Scientist: A tyrosine ends the target's chain, and it lies in the site this 91-residue minibinder faces. The target is phosphoribosyl-AMP cyclohydrolase from Methanococcoides burtonii.

Target sequence: MIDLDTLKFDGNGLIGAIAQDNRTGEVLMFAFMNREALEKTIETGIAHYWSRSRQKLWKKGESSGHMQKVHELLIDCDMDAIILKISQEGGACHTGYRSCFYRNIEGDVVGEKVFDPADVY

Starting binder: QTELERRQEAFDREAALVRRFIAESQNGADVSTIIDKYLRVAELREAAVDGEDADLALGLGQELNQLLERLGYTPEEMRRLREEARAAYNQ

Predicted complex (target, then binder):
Amino acid sequence: MIDLDTLKFDGNGLIGAIAQDNRTGEVLMFAFMNREALEKTIETGIAHYWSRSRQKLWKKGESSGHMQKVHELLIDCDMDAIILKISQEGGACHTGYRSCFYRNIEGDVVGEKVFDPADVY
Amino acid sequence: QTELERRQEAFDREAALVRRFIAESQNGADVSTIIDKYLRVAELREAAVDGEDADLALGLGQELNQLLERLGYTPEEMRRLREEARAAYNQ
């Protein structure tokens, strides 16, 4: 395992992280990690992010059951971004889509919907 | 910051009430109270300021559905109760 001190966290102690479907390669979401979130992710094998609004650790899917099991962590060549290769049941997005990237720049929905929010709310 | 803190405290308070209702209602609950809790979950979804809050609200909705399934409600009955809560929310 590389020395985590070589990672380039930004001025707020954060690094960008992409969650990618380990089986399909689909990009599912983008979020931020601090060192604690990264260490918890490595320790548990479950994706943990840092909530900028709440300033605390966020274990993805703890409440919803849509947890992201991490199979691999990839680090970019500049050491300033991470890909989490994950598996998850359900959707990464609370709107019911598999991926949070379900809308293109023209505003069209292009993503796969995997649950109906009306069945939950 | 003060407004964000107030919103987060209100969110946490309402989420805790829904969790308590679920924990205390494993043997049954009044229908109007069930509708009220679905309404509270819808409000939590709308009040979510980030992905963590949204994930929590989704989880609470799923737990309410699981509670009702255990109590013998059908998917159609649960959908009707959620529809009644949405109607109340939109008033």

Colleague: The structures and binding effects we discuss may be plausible, but all are computed, not measured.

Scientist: Does the binder edit R86M make the association less stable?

Colleague: No, predicted stability is about the same, so the starting design stays. Arg86, in helix 4, hydrogen-bonds to the backbone of target Ala118 and Tyr121. Methionine makes no lasting contact, though a new salt bridge from binder Arg79 to target Asp116 may compensate.

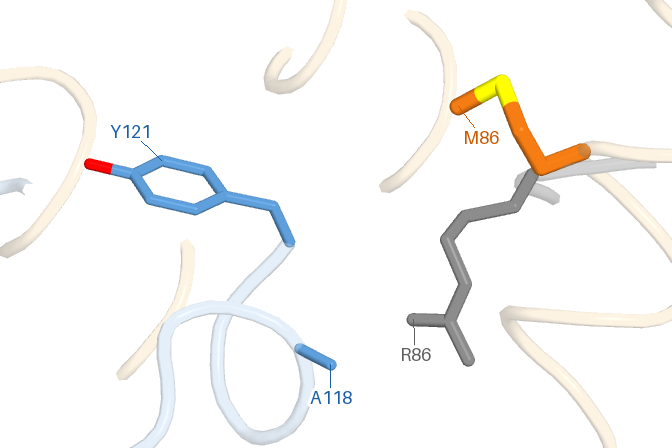
R86M beside target Ala118 and Tyr121, with the old side chain gray, the new one orange and target residues blue. Dashes in these pictures mark polar contacts in a single prediction; the text counts only contacts that most of the models share.

Scientist: Is the N65Q, L71Q mutant a poorer binder?

Colleague: No, it is predicted to be equivalent, and is set aside. In helix 3, Asn65 hydrogen-bonds to the backbone of target Asp119, while the longer glutamine only grazes Asp119 and Val120. Binder position 71 has no steady contact either way.

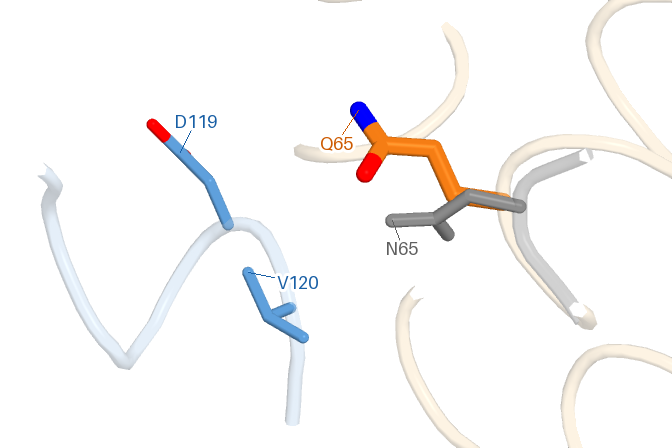
N65Q beside target Asp119 and Val120.

Scientist: Should I expect Q8D to boost binding?

Colleague: No, expect no change, so Gln8 stays. In helix 1, it hydrogen-bonds to target Ser53 and Arg54. Aspartate trades those bonds for a salt bridge with Arg54, apparently an even exchange.

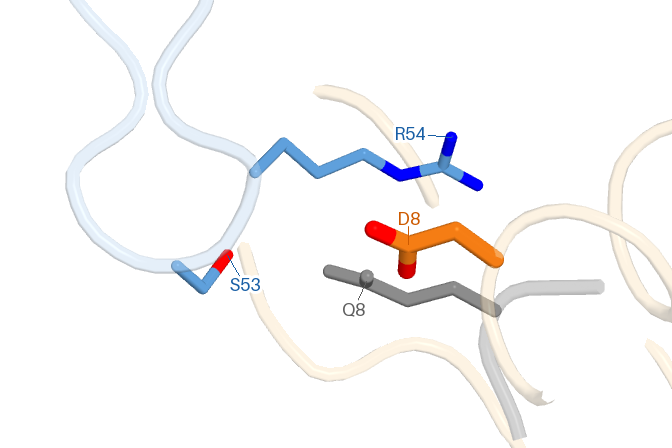
Q8D beside target Ser53 and Arg54.

Scientist: Do D55S and R82L make this binder stickier?

Colleague: No, far less sticky, by prediction. Asp55, in helix 3, pairs with target Lys60 and hydrogen-bonds to target Gly61 and Ser64. Arg82, in helix 4, bonds to the backbone of target Ala118 and Asp119. The mutant cannot be placed reliably, and losing either charged side chain could be responsible.

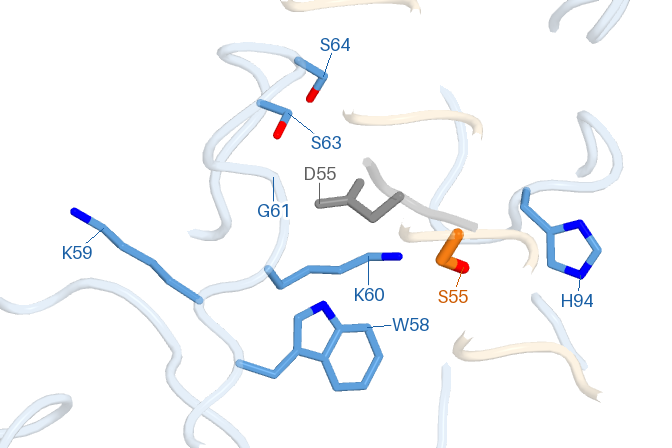
D55S with target residues including Lys60, Gly61 and Ser64.

Scientist: Is the interaction likely to be reinforced by R45L with L56Q?

Colleague: No, it is predicted to be left as is, and neither is kept. Leu45, in helix 2, rests against target Tyr121 as arginine does and also reaches target His94, so the charge seems dispensable. Either residue at binder position 56 only brushes target Ser63.

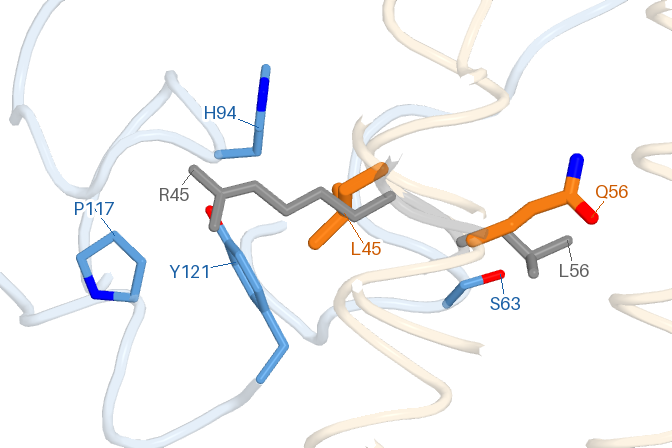
R45L and L56Q with target Ser63, His94, Pro117 and Tyr121.

Scientist: Where does the V41Y, L58F mutant land relative to the best design so far?

Colleague: Below it in predicted binding. Val41, in helix 2, touches target Tyr121, and Leu58, in helix 3, nestles among target Ser64, Phe115, Val120 and Tyr121. The aromatic rings may crowd this patch, but the mutant's placement is uncertain.

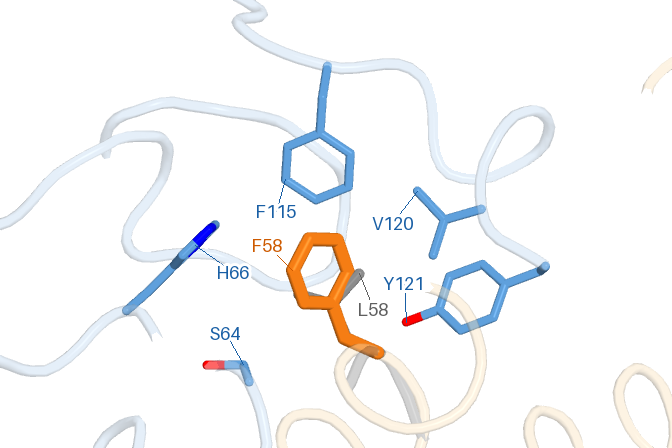
L58F with target Ser64, His66, Phe115, Val120 and Tyr121.

Scientist: Do Q8L and Q66E make the association less stable?

Colleague: No, computed stability is about the same, so the start remains the best design so far. Leu8 gives up glutamine's hydrogen bonds but still lies against target Arg54. Binder position 66, in helix 3, holds no contact before or after.

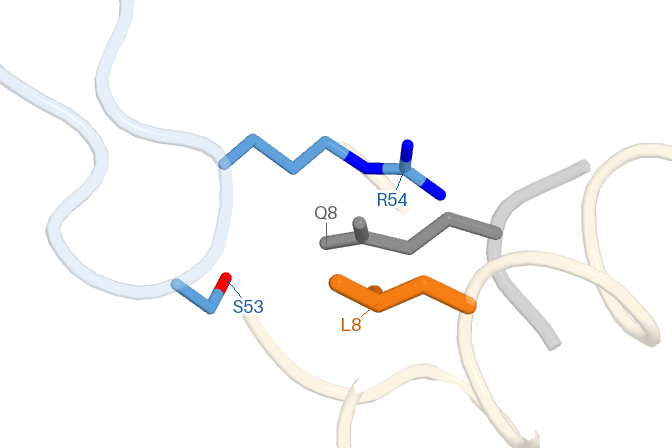
Q8L beside target Ser53 and Arg54.

Scientist: Is the Y38V, G59L mutant a poorer binder?

Colleague: Yes, it is predicted to be far poorer. Tyr38, in helix 2, just reaches target Val120, and Gly59, in helix 3, skims target Ser63 and Ser64. Leucine may not fit where glycine allows a close approach, but the modelled complex is unreliable and neither edit appears alone.

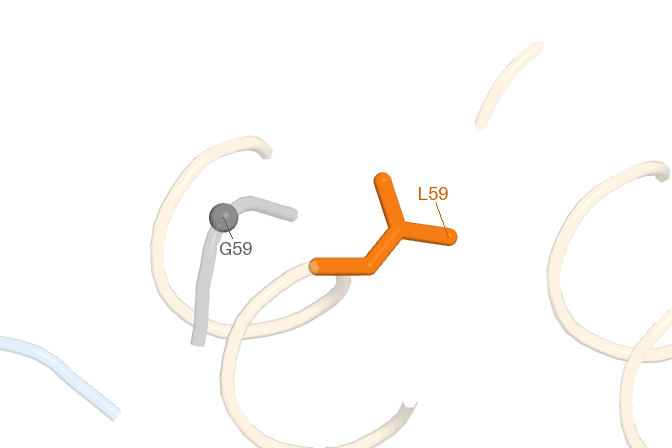
G59L, with the old binder laid onto the new pose and no target residue near enough to draw.

Scientist: Should I expect L58I to boost binding?

Colleague: No, expect a probable decline. Isoleucine is similarly greasy but branches nearer the backbone, which may suit both the helix and the patch around target Phe115, Val120 and Tyr121 less well. Its own contacts are too uncertain to tell.

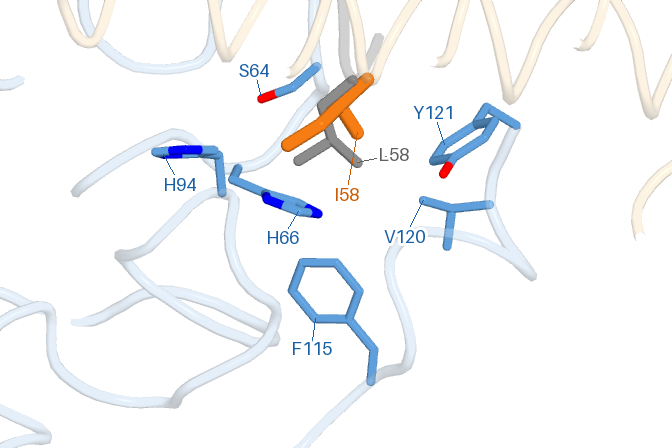
L58I with target residues including Phe115, Val120 and Tyr121.

Scientist: Do Q8L and Y38H make the binder stickier?

Colleague: Yes, it is predicted to be stickier, and becomes the best design so far. Leu8 again lies against target Arg54, while His38 hydrogen-bonds to the backbone of target Val120, a residue tyrosine only grazes. Since Q8L changes little alongside Q66E, histidine may be what helps, though no mutant isolates it.

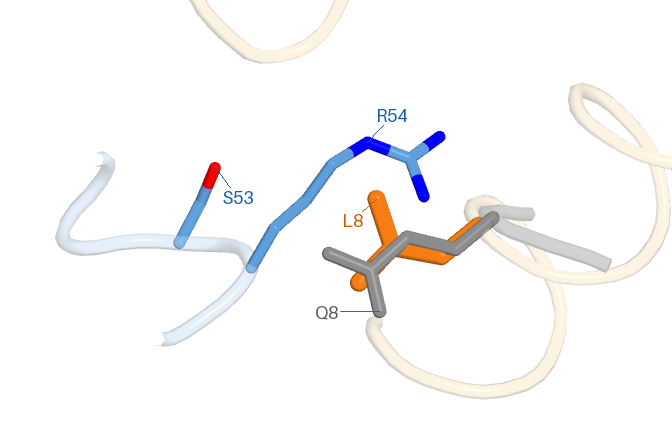
Q8L with target Ser53 and Arg54.

Scientist: Are G61A and N65Q likely to reinforce that design's interaction?

Colleague: No, they are predicted to undermine it. In helix 3, Ala61 presses against target Val120 and Tyr121, where glycine has hardly any contact, and Gln65 loses the bond to target Asp119. N65Q is tolerated in its earlier pairing, so crowding by the added methyl is a possible cause.

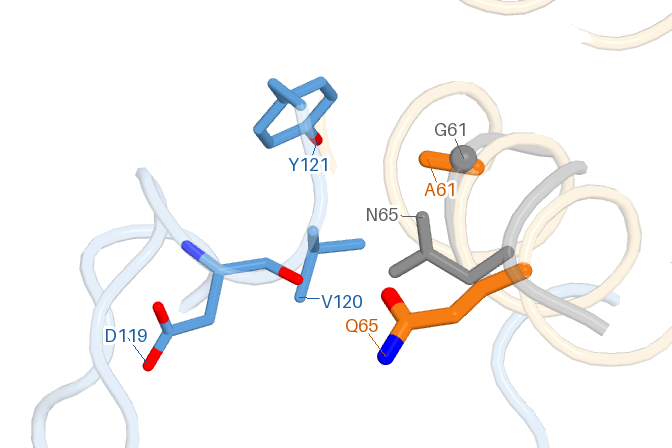
G61A and N65Q with target Asp119, Val120 and Tyr121.

Scientist: Where does the D55H, L58Y mutant land?

Colleague: Below the best design so far, by prediction. Binder Asp55 hydrogen-bonds to target Gly61, Ser63 and Ser64, and binder Leu58 sits in the hydrophobic patch. Both replacements are bulkier and may not fit, though no trustworthy arrangement emerges.

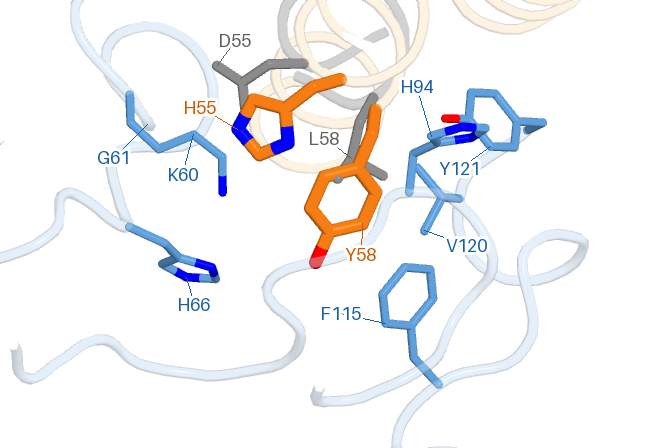
D55H and L58Y with target residues including Gly61, Phe115 and Tyr121.

Scientist: Do E52A and L56G make the association less stable?

Colleague: Yes, predicted stability falls. Glu52, early in helix 3, forms a salt bridge with target Lys56 and leans on target Trp58. Alanine offers less surface, and glycine in place of binder Leu56 may loosen the helix, but how this mutant sits is unclear.

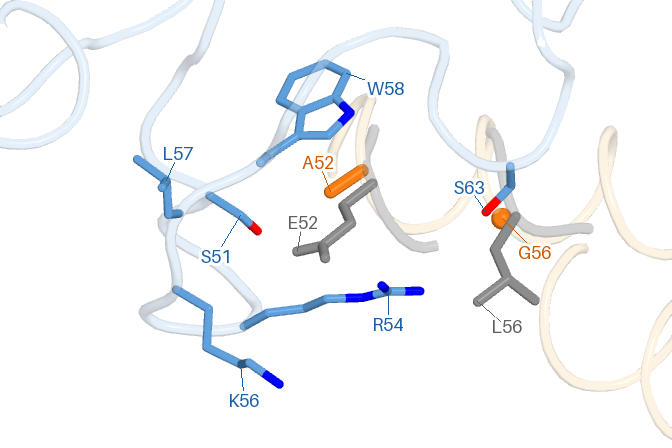
E52A and L56G with target residues including Lys56, Trp58 and Ser63.

Scientist: Is the E52P mutant a poorer binder?

Colleague: No, it is predicted to be better, and is carried forward. Proline forfeits the salt bridge but fits against target Ser51 and Trp58, while binder Asp55 rearranges its bonds along the neighbouring target loop. The rigid ring may both supply packing and steady the start of the helix.

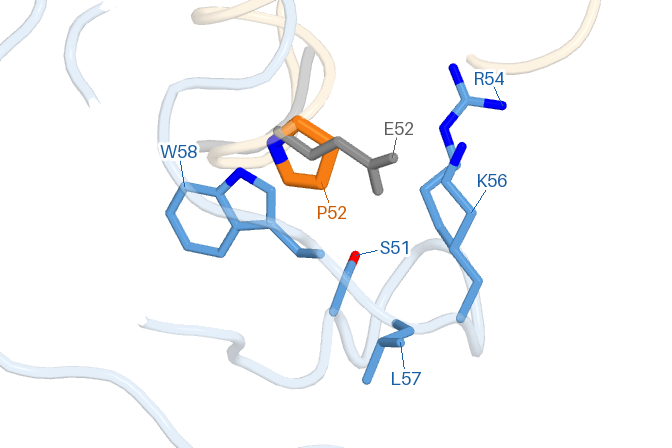
E52P with target residues including Ser51, Lys56 and Trp58.

Scientist: Should I expect V49P with L71Q to boost binding?

Colleague: Yes, expect a slight boost, and both are kept. Val49, in a binder loop, brushes target Ser53, whereas neither Pro49 nor Gln71 holds a contact. Binder His38 exchanges its bond to target Val120 for packing against Tyr121. These contacts don't clearly explain the gain, though proline may stiffen the loop.

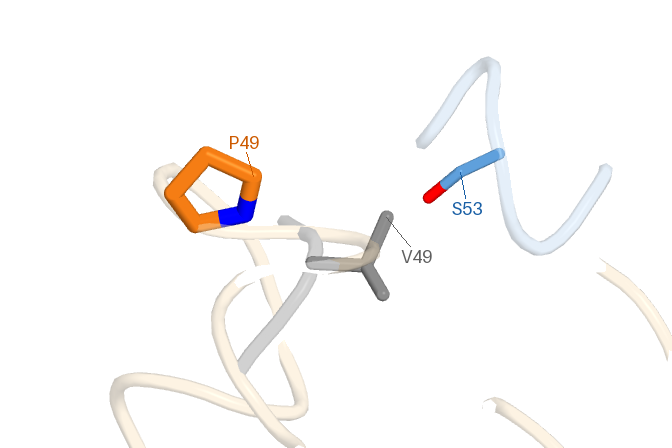
V49P beside target Ser53.

Scientist: Which design is best overall?

Colleague: The one carrying Q8L, Y38H, V49P, E52P and L71Q. Its predicted binding is far better than the starting design's, with moderate confidence in the modelled interface.

Its sequence is: QTELERRLEAFDREAALVRRFIAESQNGADVSTIIDKHLRVAELREAAPDGPDADLALGLGQELNQLLERQGYTPEEMRRLREEARAAYNQ

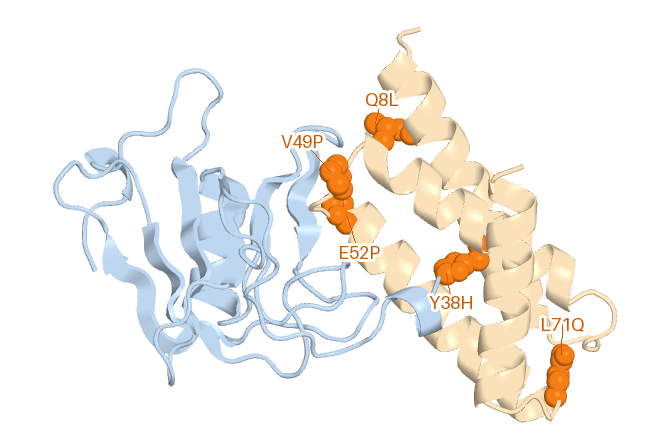
The whole final complex, with the target pale blue, the binder pale orange and side chains that differ from the start as orange spheres.

Scientist: What does this target want from a binder?

Colleague: The predictions favor leucine at binder position 58 against target Phe115, Val120 and Tyr121, with binder His38 and Arg82 also meeting that terminal tyrosine. They favor aspartate at 55, accepting hydrogen bonds from the target's Glu62 to Ser64 loop, and proline at 52 against target Trp58. Target Arg54 is met by the binder's acidic Asp12 and Asp53 and its nonpolar Leu8.

Binder positions 8, 45 and 86 appear tolerant. The predictions argue against adding bulk at 41, 58, 59 or 61, replacing Asp55 or Arg82, and trimming 52 and 56 to alanine and glycine, although those warnings come from paired edits whose separate effects remain uncertain.